The target is a DinB family protein from Halomonas.

Target sequence: MSEPQDTACLDSLIEENRLALHQLQTFLERLAPAVYRHAFGPTRRQSLGKHVRHILDHYDALLAGAGVGSIDYENRRRDQRLEAEPSLAVARLVAIGTALSCLEAHQSATLRVRYPVEGASGCLSLTTSLARELAFLTSHTVHHMALLGMMAESLGVTLPAHFGVHPSTLRFWQRSATPPQTGSFARSSKPRLALSD

Starting binder sequence: GDDDDDDSEDNKKFWEIIEIYLEAFQKVEKQIKNKKTKEAKAIRKRIKKLKKVLKNPKASRSDGRKALKELEKAINAYVKAKKKKKLQ

The two are predicted to dock like this:
Amino acid sequence: MSEPQDTACLDSLIEENRLALHQLQTFLERLAPAVYRHAFGPTRRQSLGKHVRHILDHYDALLAGAGVGSIDYENRRRDQRLEAEPSLAVARLVAIGTALSCLEAHQSATLRVRYPVEGASGCLSLTTSLARELAFLTSHTVHHMALLGMMAESLGVTLPAHFGVHPSTLRFWQRSATPPQTGSFARSSKPRLALSD
Amino acid sequence: GDDDDDDSEDNKKFWEIIEIYLEAFQKVEKQIKNKKTKEAKAIRKRIKKLKKVLKNPKASRSDGRKALKELEKAINAYVKAKKKKKLQ
Repeated sequence: MSEPQDTACLDSLIEENRLALHQLQTFLERLAPAVYRHAFGPTRRQSLGKHVRHILDHYDALLAGAGVGSIDYENRRRDQRLEAEPSLAVARLVAIGTALSCLEAHQSATLRVRYPVEGASGCLSLTTSLARELAFLTSHTVHHMALLGMMAESLGVTLPAHFGVHPSTLRFWQRSATPPQTGSFARSSKPRLALSD
Repeated sequence: GDDDDDDSEDNKKFWEIIEIYLEAFQKVEKQIKNKKTKEAKAIRKRIKKLKKVLKNPKASRSDGRKALKELEKAINAYVKAKKKKKLQ
């Protein structure tokens, strides 16, 4: 039983991440900047902008680390302009999506990821792979998108269906939805589909 | 045509967006393993051109869009060439 080629697996994981980033891009392009900046929580330290910048920082860390064989998600730039200006965040997000397409199969060889631990200069160097880190980033991105969606809804924003849903779950739903659903007990209203209303 | 006296904030954001793309694509160019290919040389050329536009205080937004689009095309050509090599 041969596993898929590393190149084919890498390409699928790249496209999975680019799909999530495209959904985030579409959401941000429709979002009022005041909503993007709105401060939440008792300490006023949460915002959509901070979650988006956090997502972007992780991709930047992966892209920087893949070329040198060591990824450090804790060494992040934290560019505050990305938290304040959704148009700048969109530009970075689009650029990241394009840069992900430039990743090469030789970069999928064994990588190290740095993990801080307690102690003097404590930092573990964990063995990983580019494929594993891309799979992690899909879940990380989707997790933060779900939080973004909840925050935006609390301010009255209507979300697209499936915003913040993991690509693997979307694929499962699409396969299961190919046959018509009988839904005999659940048809009190139709959900909005991804297709035009 | 160049639209005179755009809103100062909109113009600032426009050029900040161009800078963000340039920064990301410079990182891509630096990580290309074989820098002698046609595609790698094209990316480097378009990066230099976009830098020149950014340094020119008389550059229009149209100049910026054109230079960025040309860089994006060079990046896409590199991605396509990479995919074609994998399929062969």

Nothing here was measured in an experiment; the structures and the effects on binding are all computational predictions.

The first variant is I75→F, in the binder's third helix, where the isoleucine only grazes the target's T98 and C102. Under this edit, the interface is predicted to become weaker. The phenylalanine variant settles into no reliable pose, so I can't trace its contacts, though a rigid ring may be too bulky here. The starting design remains the current lead.

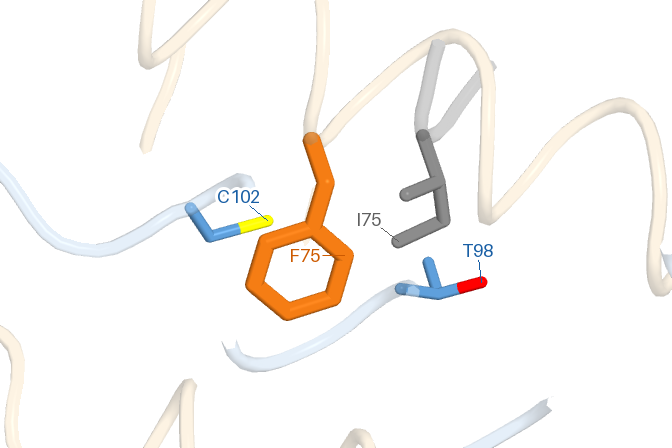
I75→F beside the target's T98 and C102, with the old side chain in gray, the new one in orange and target residues in blue. Only one of the repeated predictions is pictured each time, with dashes for its possible hydrogen bonds; the text counts only contacts that most of the models share.

Further along that helix, K82→R replaces a lysine that hydrogen-bonds to the target backbone at S101 and L103. With arginine in the sequence, predicted affinity is essentially unchanged. R82 bonds to the backbone of C102 and L103 and lies against C102 and E104. One long, basic side chain seems to stand in for the other, and the lysine stays.

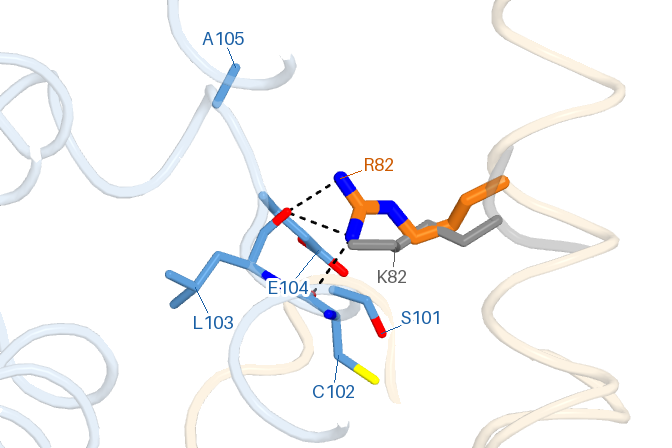
K82→R with target residues S101 through A105.

I20→T is in the binder's first helix, where the isoleucine rests on the target's L88, A91 and R92. This edit is expected to improve binding greatly. Threonine keeps that packing and adds a hydrogen bond to R92, while the binder's K27 comes to lie against D60, L63 and A64. My reading is that a site bordered by arginine suits a side chain with a polar group better than a pure hydrocarbon. This variant becomes the current lead.

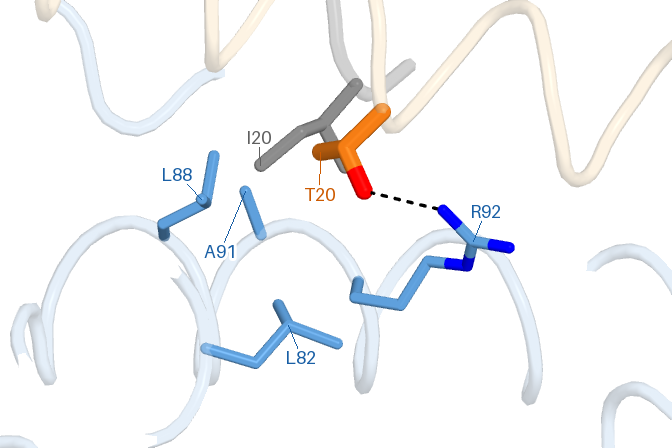
I20→T with the target's L82, L88, A91 and R92.

E72→S changes a third-helix glutamate that has no lasting contact with the target. Once the edit is made, the modelled interaction is severely undermined. No dependable pose emerges, and there is no lost contact to blame. Serine is a poorer helix former than glutamate, so the cost could lie within the binder itself. The edit is dropped.

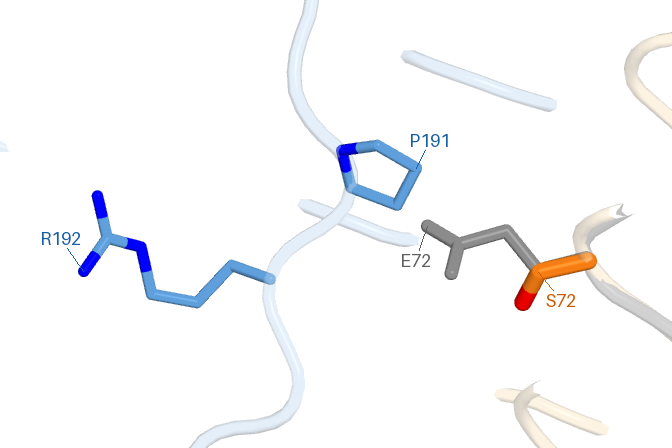
E72→S, overlaid on the earlier design's pose, with the target's P191 and R192.

Back in the first helix, I17→V shortens a side chain that sits on the target's L88 and A91. Relative to the current lead, this makes a much poorer predicted binder. Valine reaches A91 but not L88, and the binder's K27 leaves D60, although its I75 gains contact with T98. Isoleucine's extra carbon probably matters for covering the hydrophobic surface of L88, and I17 is retained.

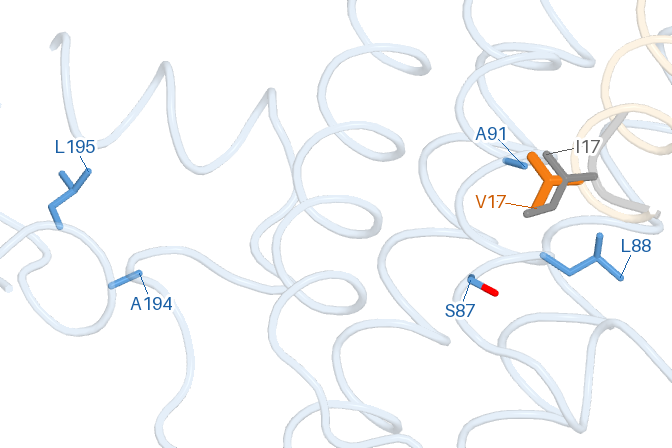
I17→V with the target's S87, L88, A91, A194 and L195.

E72→R reverses the charge of the binder glutamate that makes no consistent target contact. In the model, this weakens binding. The arginine merely brushes the target's V94, which doesn't explain the result. Since serine and arginine both fare worse, the negative charge may be contributing indirectly, and arginine's good helix propensity argues against helix formation being the whole story. E72 stays.

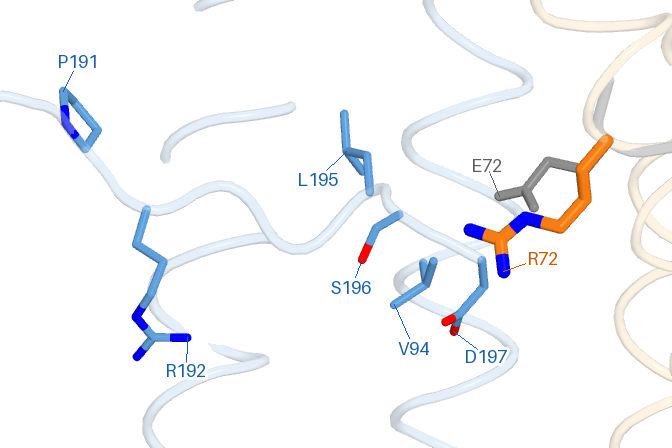
E72→R with the target's V94, P191, R192, L195, S196 and D197.

Y21→K exchanges a first-helix tyrosine lying across the target's A91, V94 and A95. Under this edit, the computed interface becomes much stronger. Lysine still covers both alanines but gives up V94. The binder's A24 now reaches I96, and its E23 packs against R92 in place of their salt bridge. Lysine forms no ion pair of its own, so I suspect its slim, flexible chain lets the helix seat better than the ring did. The edit joins T20 in the current lead.

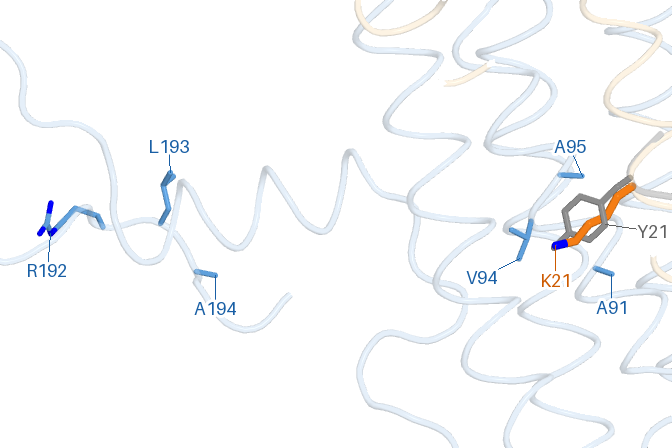
Y21→K with the target's A91, V94, A95, R192, L193 and A194.

K82→M removes the amine through which the binder hydrogen-bonds to the backbone of the target's S101 and L103. With methionine in place, affinity is predicted to stay about the same. M82 lies against C102 and E104 without those bonds, and the salt bridge from the binder's E23 to R92 returns. As lysine, arginine and methionine all serve, a long side chain may matter more here than its charge. The lead keeps K82.

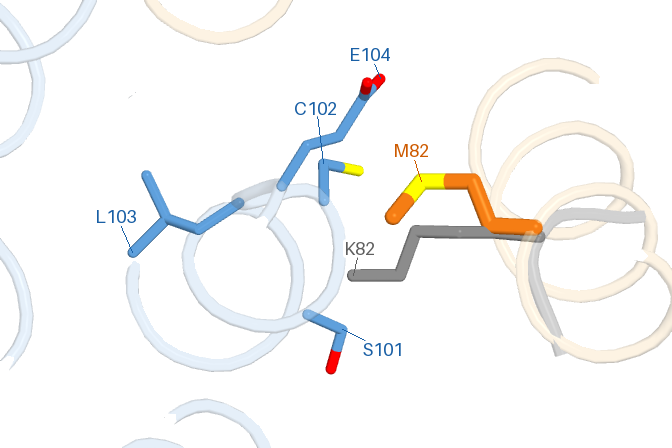
K82→M with the target's S101, C102, L103 and E104.

E16→M replaces a first-helix glutamate that, in the current lead, forms a salt bridge with the target's R81. The edit is expected to leave binding much as it is. Methionine packs against R81 and L88 instead. The binder's E23 regains its salt bridge with R92 but nears the acidic D79, K27 nears the basic R92, and T20 loses a backbone hydrogen bond to R92. These gains and losses apparently cancel, and the edit is not kept.

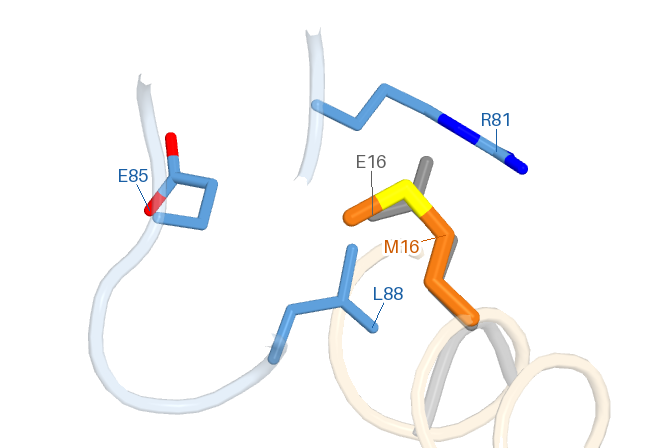
E16→M with the target's R81, E85 and L88.

A24→V enlarges a first-helix alanine that touches the target's A95 and I96. Once it is made, the predicted interaction is strengthened. Valine holds both contacts and extends to R92, while the binder's I17 gains contact with L88 and its E23 pairs with R92 again. The binder's K27 loses a salt bridge to D60 and sits near the like charge of R92, but the added methyl groups presumably fill a largely nonpolar space well enough to outweigh that. The current lead now carries T20, K21 and V24.

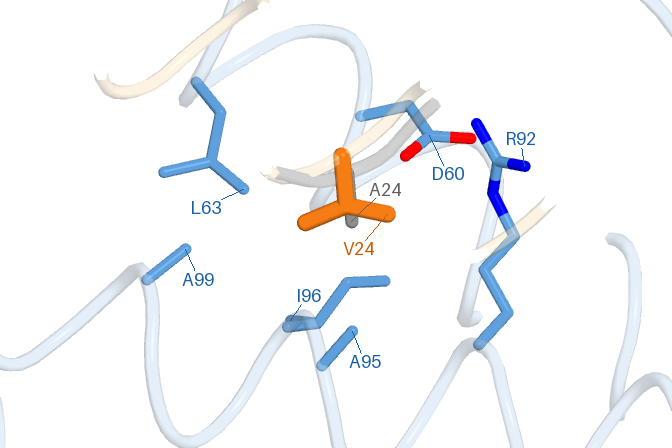
A24→V with the target's D60, L63, R92, A95, I96 and A99.

T20→Q lengthens the binder residue that packs against the target's L88, A91 and R92 and hydrogen-bonds to R92, including through the backbone. Compared with the current lead, the result is a roughly equivalent binder in the model. Glutamine lets go of L88 and A91, but still contacts and bonds to R92 and adds a hydrogen bond to D79; the binder's E16 takes up contact with L88. That fits the idea that a polar partner for R92 is what counts here. Threonine is retained.

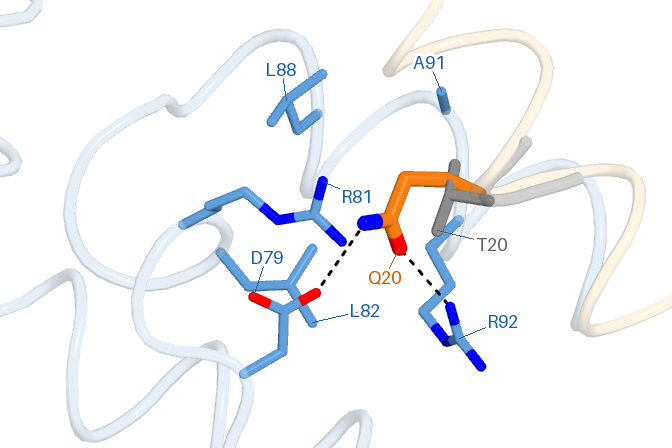
T20→Q with the target's D79, R81, L82, L88, A91 and R92.

E23→Y puts a ring in place of the first-helix glutamate that forms salt bridges with the target's R77 and R92. Predicted binding holds about steady. Tyrosine lies against both arginines, the binder's T20 loses its backbone bond to R92, and its K27 no longer sits close to that charge. Aromatic rings associate well with arginine, which may make up for the lost ion pairs. The lead is unchanged.

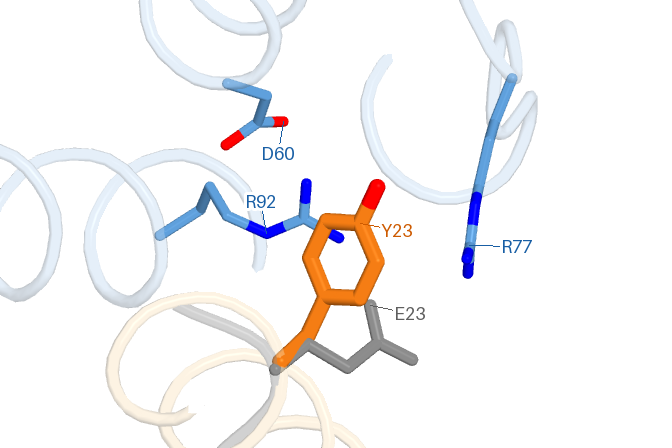
E23→Y with the target's D60, R77 and R92.

V24→E introduces a charge where the binder's valine nestles against the target's R92, A95 and I96. Under this edit, the interface is predicted to become far weaker. Glutamate keeps those neighbours and even forms a salt bridge with R92, but it also lies close to the acidic D60. The binder's K27 switches from packing against D60 to pairing with it, E19 loses its salt bridge to R81, and T20 loses its backbone bond to R92. Confining a carboxylate between nonpolar residues and another acid probably costs more than the new ion pairs return. V24 stays.

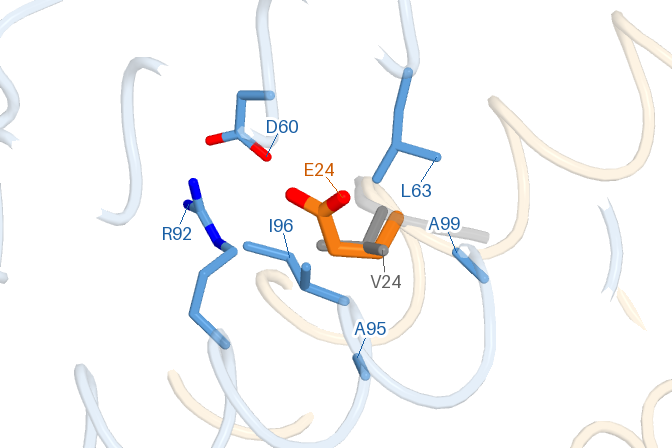
V24→E with the target's D60, L63, R92, A95, I96 and A99.

K27→R alters a first-helix lysine that lies along the target's D60, L63 and A64, near the positive charge of R92. With arginine there, computed affinity is about the same. R27 forms a salt bridge with D60 and keeps L63 and A64, but it is still near R92, and the binder's K13 now approaches the target's R37. Repulsion may offset the new ion pair, and the edit is set aside.

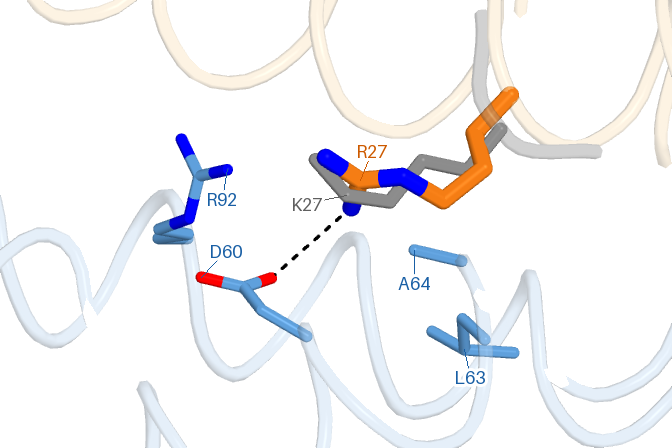
K27→R with the target's D60, L63, A64 and R92.

E16→D shortens the binder acid that pairs with the target's R81. This is expected to make little difference to binding. Aspartate keeps the salt bridge and also packs against R81. Elsewhere the binder's K12 comes close to R81, a like charge, and its Q31 hydrogen-bonds to the target's Q107. With methionine also tolerated, this position seems undemanding, and E16 remains.

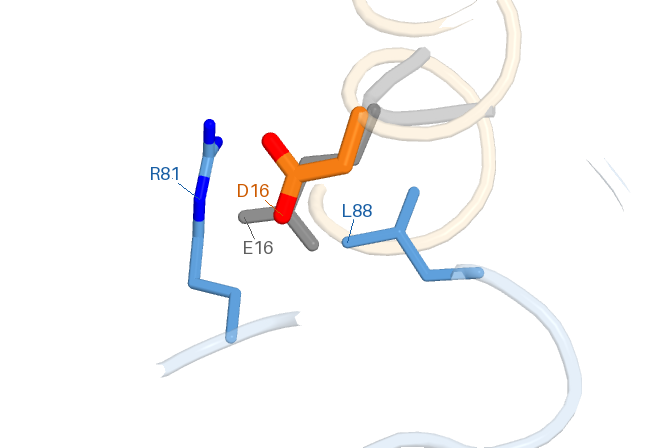
E16→D with the target's R81 and L88.

E19→Q neutralizes the other first-helix glutamate paired with the target's R81. Once the edit is made, the modelled interaction is about as strong as in the current lead. Glutamine finds no regular partner, the binder's T20 loses its backbone bond to R92, and its Q31 bonds to Q107. The lost salt bridge is probably worth little with E16 still serving R81. The edit is not carried forward.

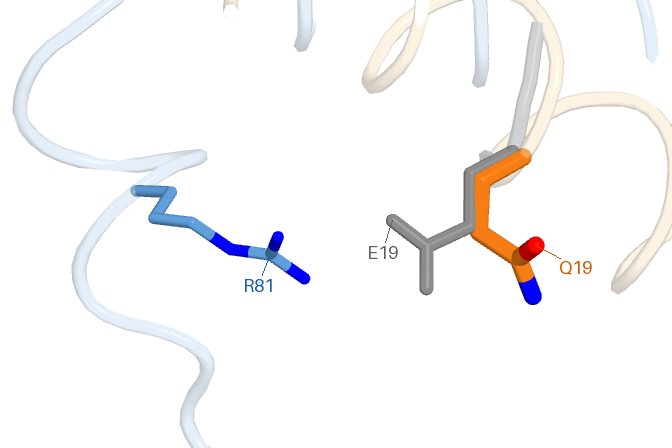
E19→Q with the target's R81.

K13→L replaces a lysine early in the first helix that forms a salt bridge with the target's loop residue E85. Set against the current lead, this variant is predicted to bind about equally well. Leucine simply rests against E85, and nothing else shifts. An ion pair at the rim of an interface competes with water, which may be why packing can replace it. The lead keeps K13.

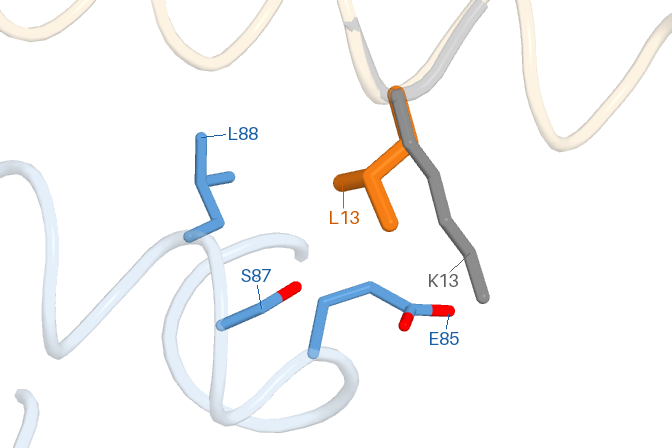
K13→L with the target's E85, S87 and L88.

F25→L trims a first-helix ring that sits on the target's A95 and T98. By prediction, this leaves binding about where it was. Leucine covers the same residues, so a hydrophobic side chain seems sufficient without being aromatic. The binder's K27 trades packing on D60 for a salt bridge, while I17 loses L88 and T20 loses its backbone bond to R92. F25 is retained.

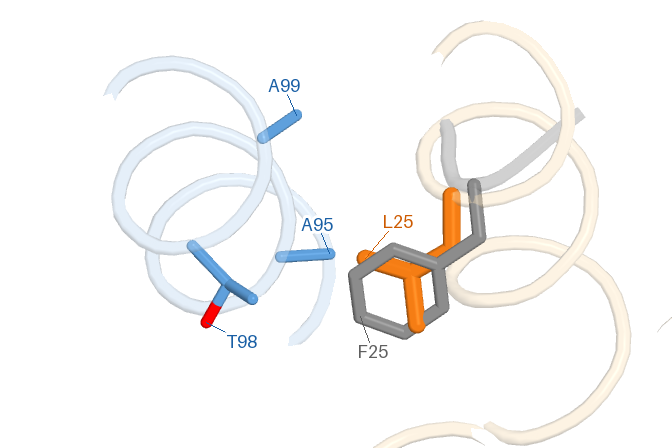
F25→L with the target's A95, T98 and A99.

The best design overall carries I20→T, Y21→K and A24→V. It is predicted to bind far better than the starting design, with a confidently modelled interface.

Final binder sequence: GDDDDDDSEDNKKFWEIIETKLEVFQKVEKQIKNKKTKEAKAIRKRIKKLKKVLKNPKASRSDGRKALKELEKAINAYVKAKKKKKLQ

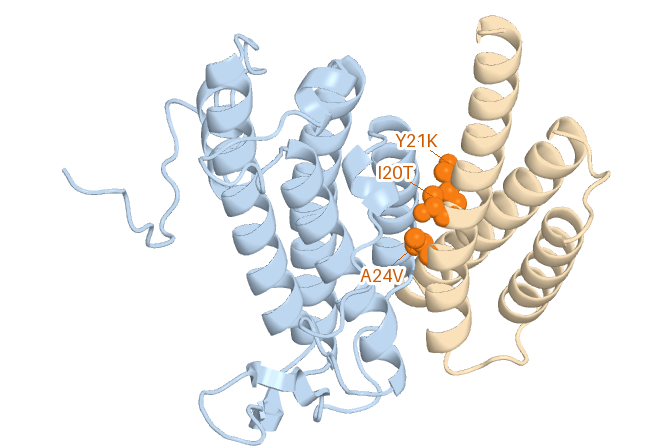
The whole final complex, with the target in pale blue, the binder in pale orange and the side chains that differ from the start as orange spheres.

The predictions favor a binder whose first helix fits closely along the target helix from L88 to C102. The most sensitive binder positions on that face are 17, 20, 21 and 24. They favor isoleucine at 17, reaching L88 and A91; a polar residue at 20, threonine or glutamine, that hydrogen-bonds to R92; lysine over tyrosine at 21, across A91 and A95; and a compact hydrophobe at 24, valine over alanine, against R92, A95 and I96. Phenylalanine or leucine serves at 25.

The binder's V28 continues that surface onto A99 and C102, and its third helix adds Y78 at C102 and E104, V79 at S101, and K86 at T7 and D11, though none of these was varied. Each long side chain tried at 82 is accommodated.

The charged binder positions 13, 16, 19, 23 and 27, which face the target's E85, R81, R77, R92 and D60, tolerate the single edits tried, and no one salt bridge there looks essential. What the predictions disfavor is shortening I17 to valine, placing an acid at 24 beside the target's D60, putting phenylalanine at 75, and replacing E72 with serine or arginine, even though that glutamate has no steady partner on the target.